The starting design is an antibody Fv modelled against a dynein light chain from Oligohymenophorea, where it lies across a helix and the neighbouring strands and loops. Every structure and binding outcome described here comes from computational prediction rather than measurement.

Target sequence: MASNQQQKEDPKEQQQQYKTFMGARVLWPPECADDILEGAIRETQDALKKFEIAREGQKIAEHLKKYMDDHFDPYWHVFFGKNFGCQAVHNKNRFIYFYIEKTAFLMYQTQ

Starting design: VH: EVQLVQSGAEVKKPGSSVKVSCKASGGTSSYGIVSWVRQAPGQGLEWMGAIDTIDDDTNYAQKFQGRVTITADESTSTAYMELSSLRSEDTAVYYCARQEFLFPGVTYWGQGTLVTVSS VL: NFMLTQPHSVSESPGKTVTISCTRSSGSIFISMLQWYQQRPGSAPTTVIYEGSKRPSGVPDRFSGSIDSSSNSASLTISGLKTEDEADYYCQSEEMYSSRLIFGGGTKLTVL

The predicted pose of the binder on its target:
Amino acid sequence: MASNQQQKEDPKEQQQQYKTFMGARVLWPPECADDILEGAIRETQDALKKFEIAREGQKIAEHLKKYMDDHFDPYWHVFFGKNFGCQAVHNKNRFIYFYIEKTAFLMYQTQ
Amino acid sequence: EVQLVQSGAEVKKPGSSVKVSCKASGGTSSYGIVSWVRQAPGQGLEWMGAIDTIDDDTNYAQKFQGRVTITADESTSTAYMELSSLRSEDTAVYYCARQEFLFPGVTYWGQGTLVTVSS
Amino acid sequence: NFMLTQPHSVSESPGKTVTISCTRSSGSIFISMLQWYQQRPGSAPTTVIYEGSKRPSGVPDRFSGSIDSSSNSASLTISGLKTEDEADYYCQSEEMYSSRLIFGGGTKLTVL
């Protein structure tokens, strides 16, 4: 709240750090090109349809890493889970963080 | 497959409020994005707003800001839309439309709720 | 913020093919966020095409969708027209980074 008034807040004043894109809640503002982010989200959705996350998490991670390396140049790193912190050095405009339902997906590219 | 069932038709006087419910069953998740869309007689589809049922974040069309409130009860898989200060031009069929997170383009529609505002 | 423009009406004979266009006014059409709905009189809309060209279960393969990036438009094509296809058809997209749905104005299809 910037004042004593009860009023509608813009997204930043609501401390909203996420915005919806293709059914995913994306960390706002995204530090990634829109086409790369779209590819990552779509491929993640496809992987979640193909693999059971509770039993096949490593297969999901391997699939997503391969996709990102093949389509957007290596070297990508892929993490997902319910609750975690991250601090990483990554290439400029190559950091992706979004939720599908309650699962966070983190992807970033390094040298 | 998701099924959406809405509350029944309502007849309202100008200046009053209406609250329409939308109960979901089926599907692969209890969560989704629920939009409310209305259609005046002989007119097209008009988006009113939406709620993300994970965190109850809402977004409203400018035209309805201040008059519409969208809520959800996760425990009953039910979303609600309340429209206040009703006018005759609010006479319409009100639809809920739900998108699931893994199939965001596959939109499921409720049967619609006719709200008639007359003096 | 963008608009989706559709022809107001189209008509064609049973057994023939019709194409309904949907043109986006600004910014590029995003296939992942492009849907088509059918609405028969007195009924709720139903999805006939999602993500530009995919069909939900139960939608006949005579319904198809495509994107033409050069004209910034989407098309719904219905082949082998049947009288039951007579309905209003809406294209829909989504504003990026929001939950806001953008609908075209709708196209009334008459099957003569």
């Amino acid at each position: 709240m910037a004042s004593n008034q009860q009023q509608k807040e813009d997204p930043k004043e609501q401390q909203q750090q996420y915005k919806t894109f293709m059914g995913a809640r994306v960390l706002w503002p995204p530090e990634c090109a829109d086409d790369i982010l779209e590819g990552a989200i779509r491929e993640t959705q496809d992987a979640l349809k193909k693999f059971e996350i509770a039993r096949e998490g490593q297969k999901i991670a391997e699939h997503l890493k391969k996709y990102m390396d093949d389509h957007f140049d290596p070297y990508w790193h892929v993490f997902f889970g319910k609750n975690f912190g991250c601090q990483a050095v990554h290439n400029k405009n190559r950091f992706i963080y979004f939720y599908i339902e309650k699962t966070a997906f983190l992807m970033y590219q390094t040298q | 497959e998701v099924q959406l069932v809405q509350s029944g038709a309502e007849v309202k006087k100008p200046g009053s409020s209406v609250k329409v419910s939308c109960k979901a069953s089926g599907g692969t998740s209890s969560y989704g994005i629920v939009s409310w869309v209305r259609q005046a007689p002989g007119q097209g589809l008009e988006w009113m707003g939406a709620i993300d049922t994970i965190d109850d974040d809402t977004n409203y069309a400018q035209k309805f800001q201040g008059r519409v409130t969208i809520t959800a009860d996760e425990s009953t898989s039910t979303a609600y839309m309340e429209l206040s200060s009703l006018r005759s031009e609010d006479t319409a069929v009100y639809y809920c439309a739900r998108q699931e997170f893994l199939f965001p383009g596959v939109t499921y529609w409720g049967q619609g709720t006719l709200v008639t505002v007359s003096s | 913020n963008f608009m989706l423009t559709q022809p107001h009406s189209v008509s064609e004979s049973p057994g023939k093919t019709v194409t309904i266009s949907c043109t986006r006014s600004s910014g590029s059409i995003f296939i992942s966020m492009l849907q088509w709905y059918q609405q028969r009189p007195g009924s709720a809309p139903t999805t006939v095409i999602y993500e530009g060209s995919k069909r939900p279960s139960g939608v006949p393969d005579r319904f198809s969708g495509s994107i033409d990036s050069s004209s910034n438009s989407a098309s719904l094509t219905i082949s082998g027209l049947k009288t039951e296809d007579e309905a209003d058809y809406y294209c829909q997209s989504e504003e990026m980074y929001s939950s806001r749905l953008i609908f075209g104005g709708g196209t009334k299809l008459t099957v003569l």

Binder residues are marked HC (heavy chain) or LC (light chain), and unmarked residues belong to the target. Numbering is sequential along each chain.

HC F101, HC L102, HC F103 and HC P104 together cover M22, G23, E101 and the helical residues Q45, L48 and K49. HC S29 hydrogen-bonds to E101, and HC I54 rests against E101 and K102. LC F30 and LC S32 meet the helix at E38, while LC M33 and LC M96 contact F21. LC Y97 sits among K19, F21, W28, P30, D34 and L37 and, like LC S98, forms a backbone hydrogen bond with T20.

## Candidate 1: LC F30->L

The LC F30->L variant will presumably bind more weakly than the starting design, which is retained. The phenylalanine in CDR-L1 lies against E38. With leucine, the complex cannot be modelled reliably, so any role for the lost ring surface remains an inference.

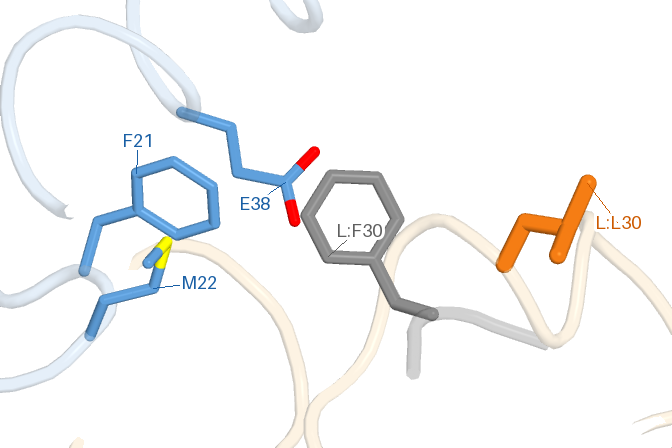
LC F30->L laid onto the earlier pose near F21, M22 and E38, with the old side chain gray, the new one orange and target residues blue. The close-ups each come from a single predicted structure, whose polar contacts are dashed; only those that persist from model to model count as bonds in the text.

## Candidate 2: HC F101->H

The HC F101->H mutation is predicted to boost affinity and is carried forward. Histidine preserves this CDR-H3 position's contacts with G23 and E101 and its backbone hydrogen bond to Q45, while LC F30 gains contact with D35. A smaller, more polar ring plausibly suits the acidic E101, although the unchanged local contacts do not establish this.

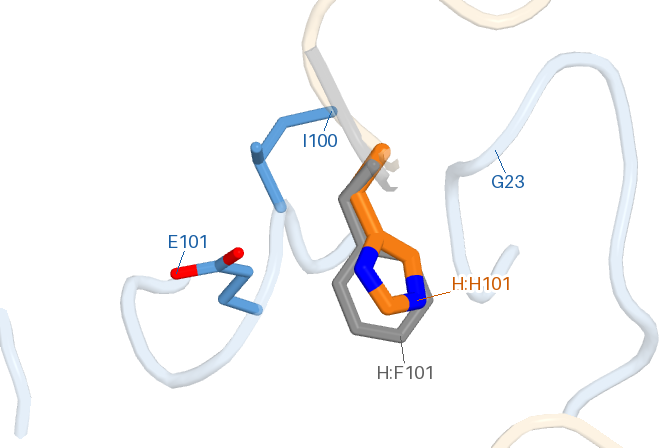
HC F101->H with target residues G23, I100 and E101.

## Candidate 3: HC I54->F

In the model, HC I54->F looks like neither a better nor a worse binder than the best design so far. Either side chain at this CDR-H2 position rests on E101 and K102. E101 also gains a contact from HC Y31 and a hydrogen bond from HC H101, without evident benefit, and isoleucine stays.

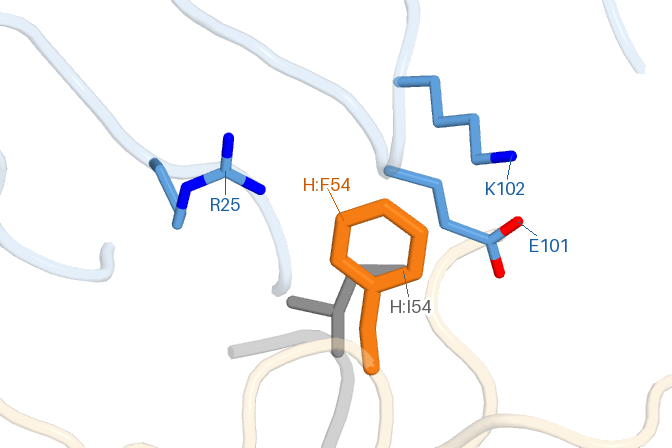
HC I54->F with target residues R25, E101 and K102.

## Candidate 4: LC F30->Y

Predicted binding after LC F30->Y is about the same, and the mutation is not kept. Phenylalanine contacts D35 and E38, whereas tyrosine only grazes D34. LC Y97 gains packing against D34, which may offset the loss.

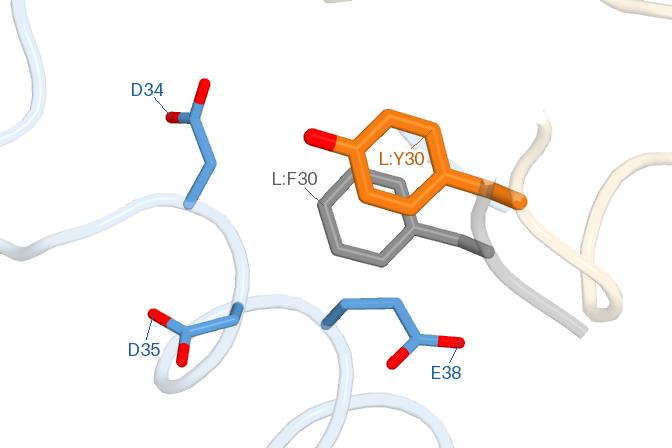
LC F30->Y with target residues D34, D35 and E38.

## Candidate 5: HC I54->M

With HC I54->M, the modelled Fv appears to bind about as tightly as the best design so far. Methionine maintains the contacts with E101 and K102, and HC D57 gains packing and a salt bridge with R25. The position seems to accept varied hydrophobic shapes, and isoleucine is retained.

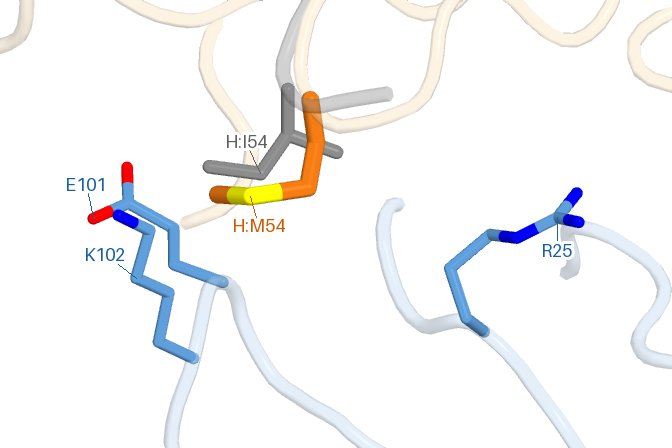
HC I54->M with target residues R25, E101 and K102.

## Candidate 6: HC Y31->K

HC Y31->K counts as a predicted loss for binding and is set aside. The CDR-H1 tyrosine lies against K102, but lysine finds no stable partner, and LC F30 loses contact with D35. Exchanging an aromatic surface for a positive charge near the target's own lysine is probably unfavourable.

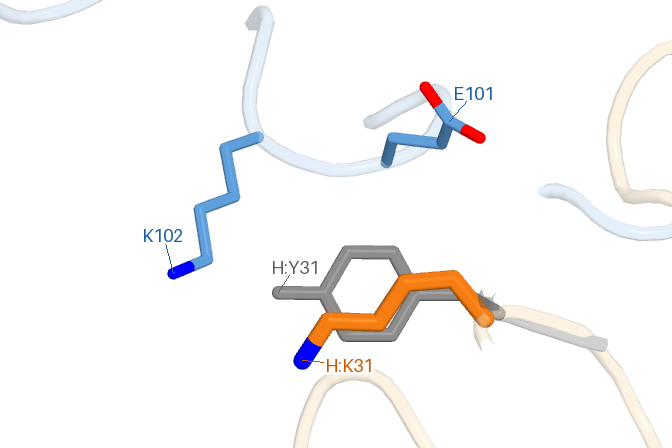
HC Y31->K with target residues E101 and K102.

## Candidate 7: LC F30->R

The LC F30->R variant is expected to bind more strongly than the best design so far, and the mutation is carried forward. Phenylalanine only rests against D35 and E38, while arginine forms salt bridges with both and still lies along E38. These acids are about one helical turn apart, so a long, positive side chain can reach both. LC Y97 also gains packing against D34, but it does so in the neutral LC F30->Y variant too, making charge pairing the likelier cause.

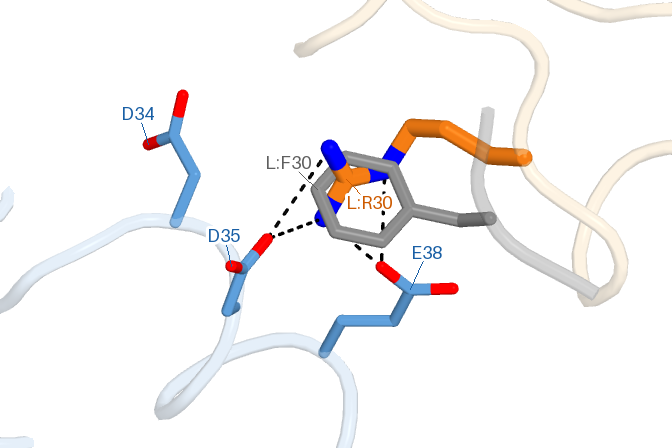
LC F30->R with target residues D34, D35 and E38.

## Candidate 8: HC D57->I

The HC D57->I mutation leaves computed affinity essentially intact and is not adopted. Neither residue at this CDR-H2 position touches the target consistently, which may explain why removing a charge matters so little.

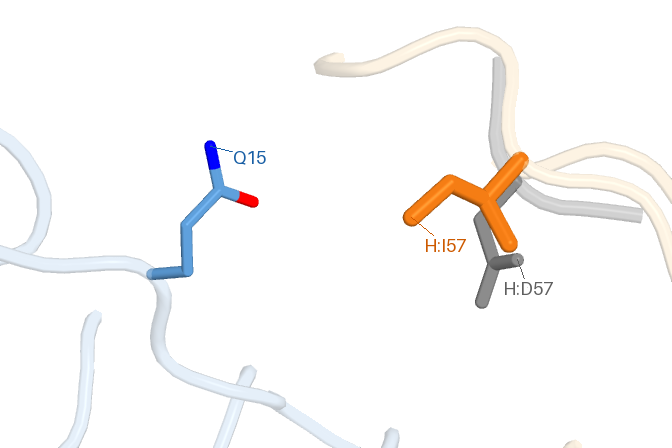
HC D57->I with target residue Q15.

## Candidate 9: HC P104->S

The HC P104->S variant looks, by prediction, like a far worse binder than the best design so far, so proline stays. Proline contacts M22 and Q45, while the serine variant has no dependable placement on the target. The ring may supply both nonpolar surface and a restraint on the shape of CDR-H3, though these roles cannot be separated here.

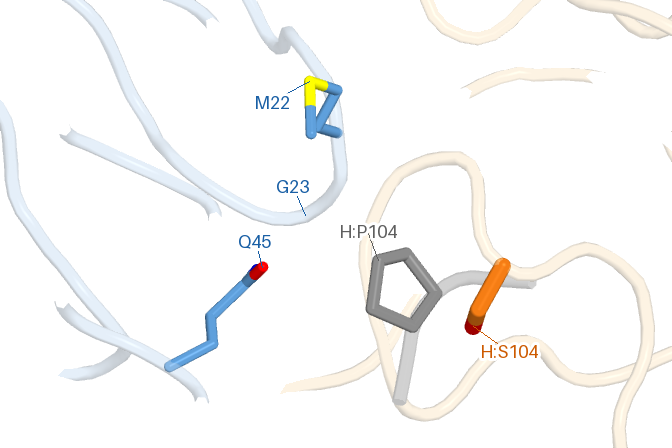
HC P104->S laid onto the earlier pose, with target residues M22, G23 and Q45.

## Candidate 10: HC L102->Q

Computed binding after HC L102->Q is roughly unchanged, and leucine is retained. In CDR-H3, leucine touches Q45 and L48 and makes a backbone hydrogen bond to K49. Glutamine keeps only the L48 contact, so the contacts alone do not explain why it is tolerated.

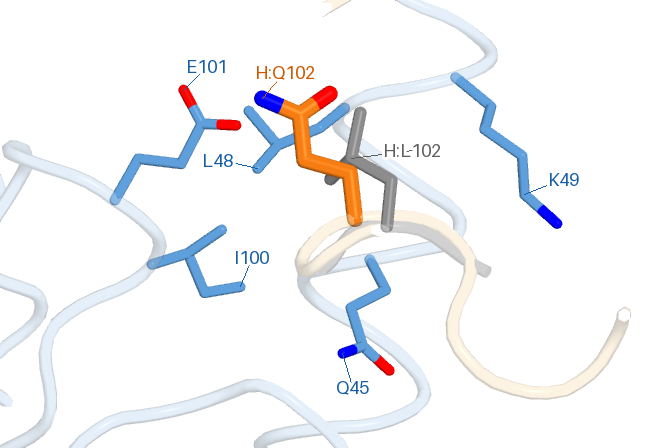
HC L102->Q with target residues Q45, L48, K49, I100 and E101.

## Candidate 11: LC S32->L

With LC S32->L, the Fv is predicted to bind more tightly, and the mutation is carried forward. The CDR-L1 serine touches and hydrogen-bonds to E38. Leucine gives up that bond but fits against M22, E38 and R42. Covering the methionine and the aliphatic stems of the charged residues probably outweighs the lost polar interaction.

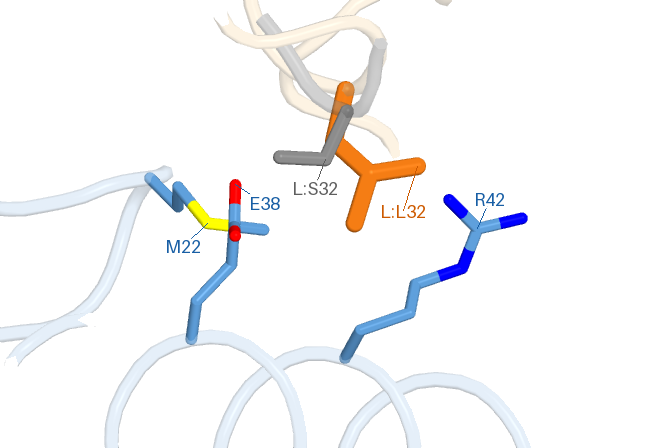
LC S32->L with target residues M22, E38 and R42.

## Candidate 12: HC L102->W

HC L102->W rates as a large loss in predicted binding and is not kept. Tryptophan contacts Q45, K49 and E101, but lacks leucine's L48 contact and backbone hydrogen bond to K49. HC F103 loses K49 and HC P104 loses M22 and Q45, although LC E51 gains contact with R42. Because glutamine is tolerated here, the likely problem is that the bulky indole displaces CDR-H3.

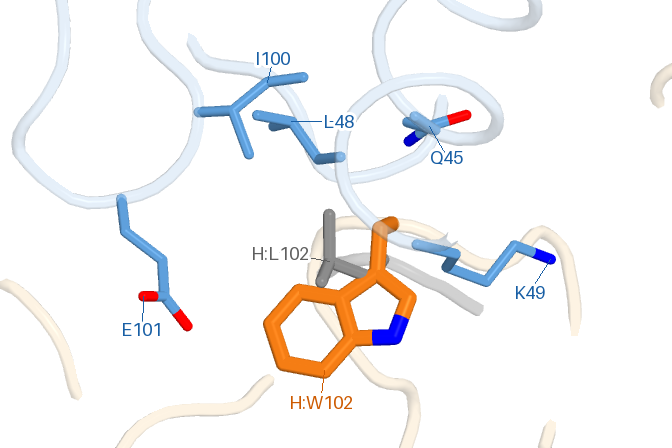
HC L102->W with target residues Q45, L48, K49, I100 and E101.

## Candidate 13: LC S99->P

The LC S99->P variant is expected to show stronger binding than the best design so far, and the mutation is carried forward. Serine in CDR-L3 only brushes T20, whereas proline sits against it. HC H101 gains a hydrogen bond to E101, while HC F103 loses K49 and HC P104 loses Q45. Besides adding contact, proline may steady the adjacent backbone that pairs with T20.

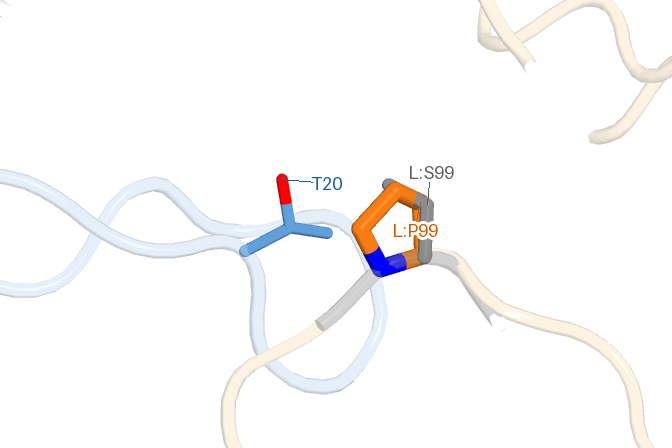
LC S99->P with target residue T20.

## Candidate 14: LC P99->E

The LC P99->E mutation severely compromises predicted affinity, so proline remains. Glutamate still touches T20 and adds a hydrogen bond to it. HC F103 regains K49 and HC P104 regains Q45, but HC I54 loses contact with R25 and HC H101 loses its hydrogen bond to E101. The local contacts do not explain so large a drop, which may reflect a looser loop or the cost of placing a charge at the interface.

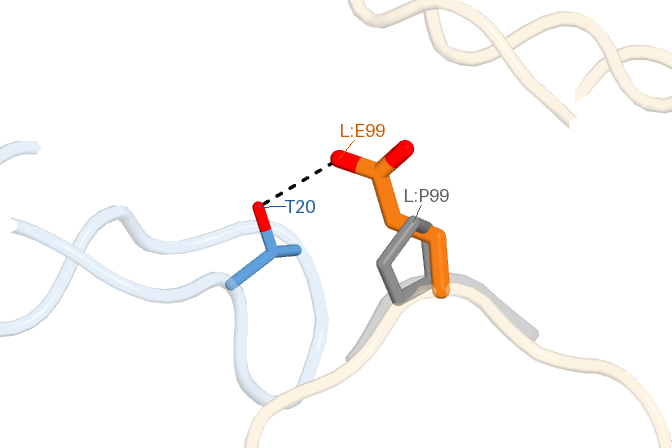
LC P99->E with target residue T20.

## Final design and target preferences

The best design overall is HC F101->H + LC F30->R + LC S32->L + LC S99->P. It is predicted to bind far better than the starting design, and its interface is modelled with confidence.

Final design: VH: EVQLVQSGAEVKKPGSSVKVSCKASGGTSSYGIVSWVRQAPGQGLEWMGAIDTIDDDTNYAQKFQGRVTITADESTSTAYMELSSLRSEDTAVYYCARQEHLFPGVTYWGQGTLVTVSS VL: NFMLTQPHSVSESPGKTVTISCTRSSGSIRILMLQWYQQRPGSAPTTVIYEGSKRPSGVPDRFSGSIDSSSNSASLTISGLKTEDEADYYCQSEEMYSPRLIFGGGTKLTVL

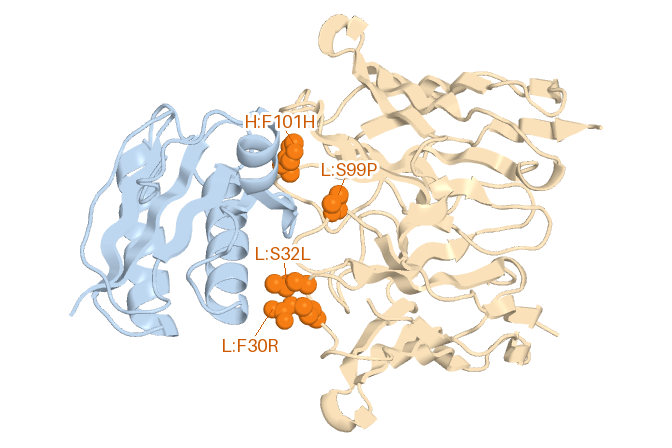
The final complex, with the target pale blue, the binder pale orange and side chains that differ from the start as orange spheres.

On the light chain, the predictions favour arginine at LC 30 to pair with D35 and E38, leucine at LC 32 to cover M22 and the adjacent helix, and proline at LC 99 against T20. LC Y97 makes extensive contacts around F21 and W28 and joins LC S98 in backbone pairing with T20, although neither position is varied here.

On the heavy chain, they favour histidine at HC 101 beside E101, tyrosine at HC 31 against K102, and proline at HC 104 against M22. HC 102 suits a medium-sized side chain such as leucine or glutamine, and HC 54 accepts isoleucine, methionine or phenylalanine.

The predictions argue most strongly against tryptophan at HC 102, serine at HC 104 and glutamate at LC 99, and also disfavour lysine at HC 31 and leucine at LC 30. Overall, they favour matched charge, close fit and proline at these loop positions, while an extra hydrogen bond alone does not reliably improve a design.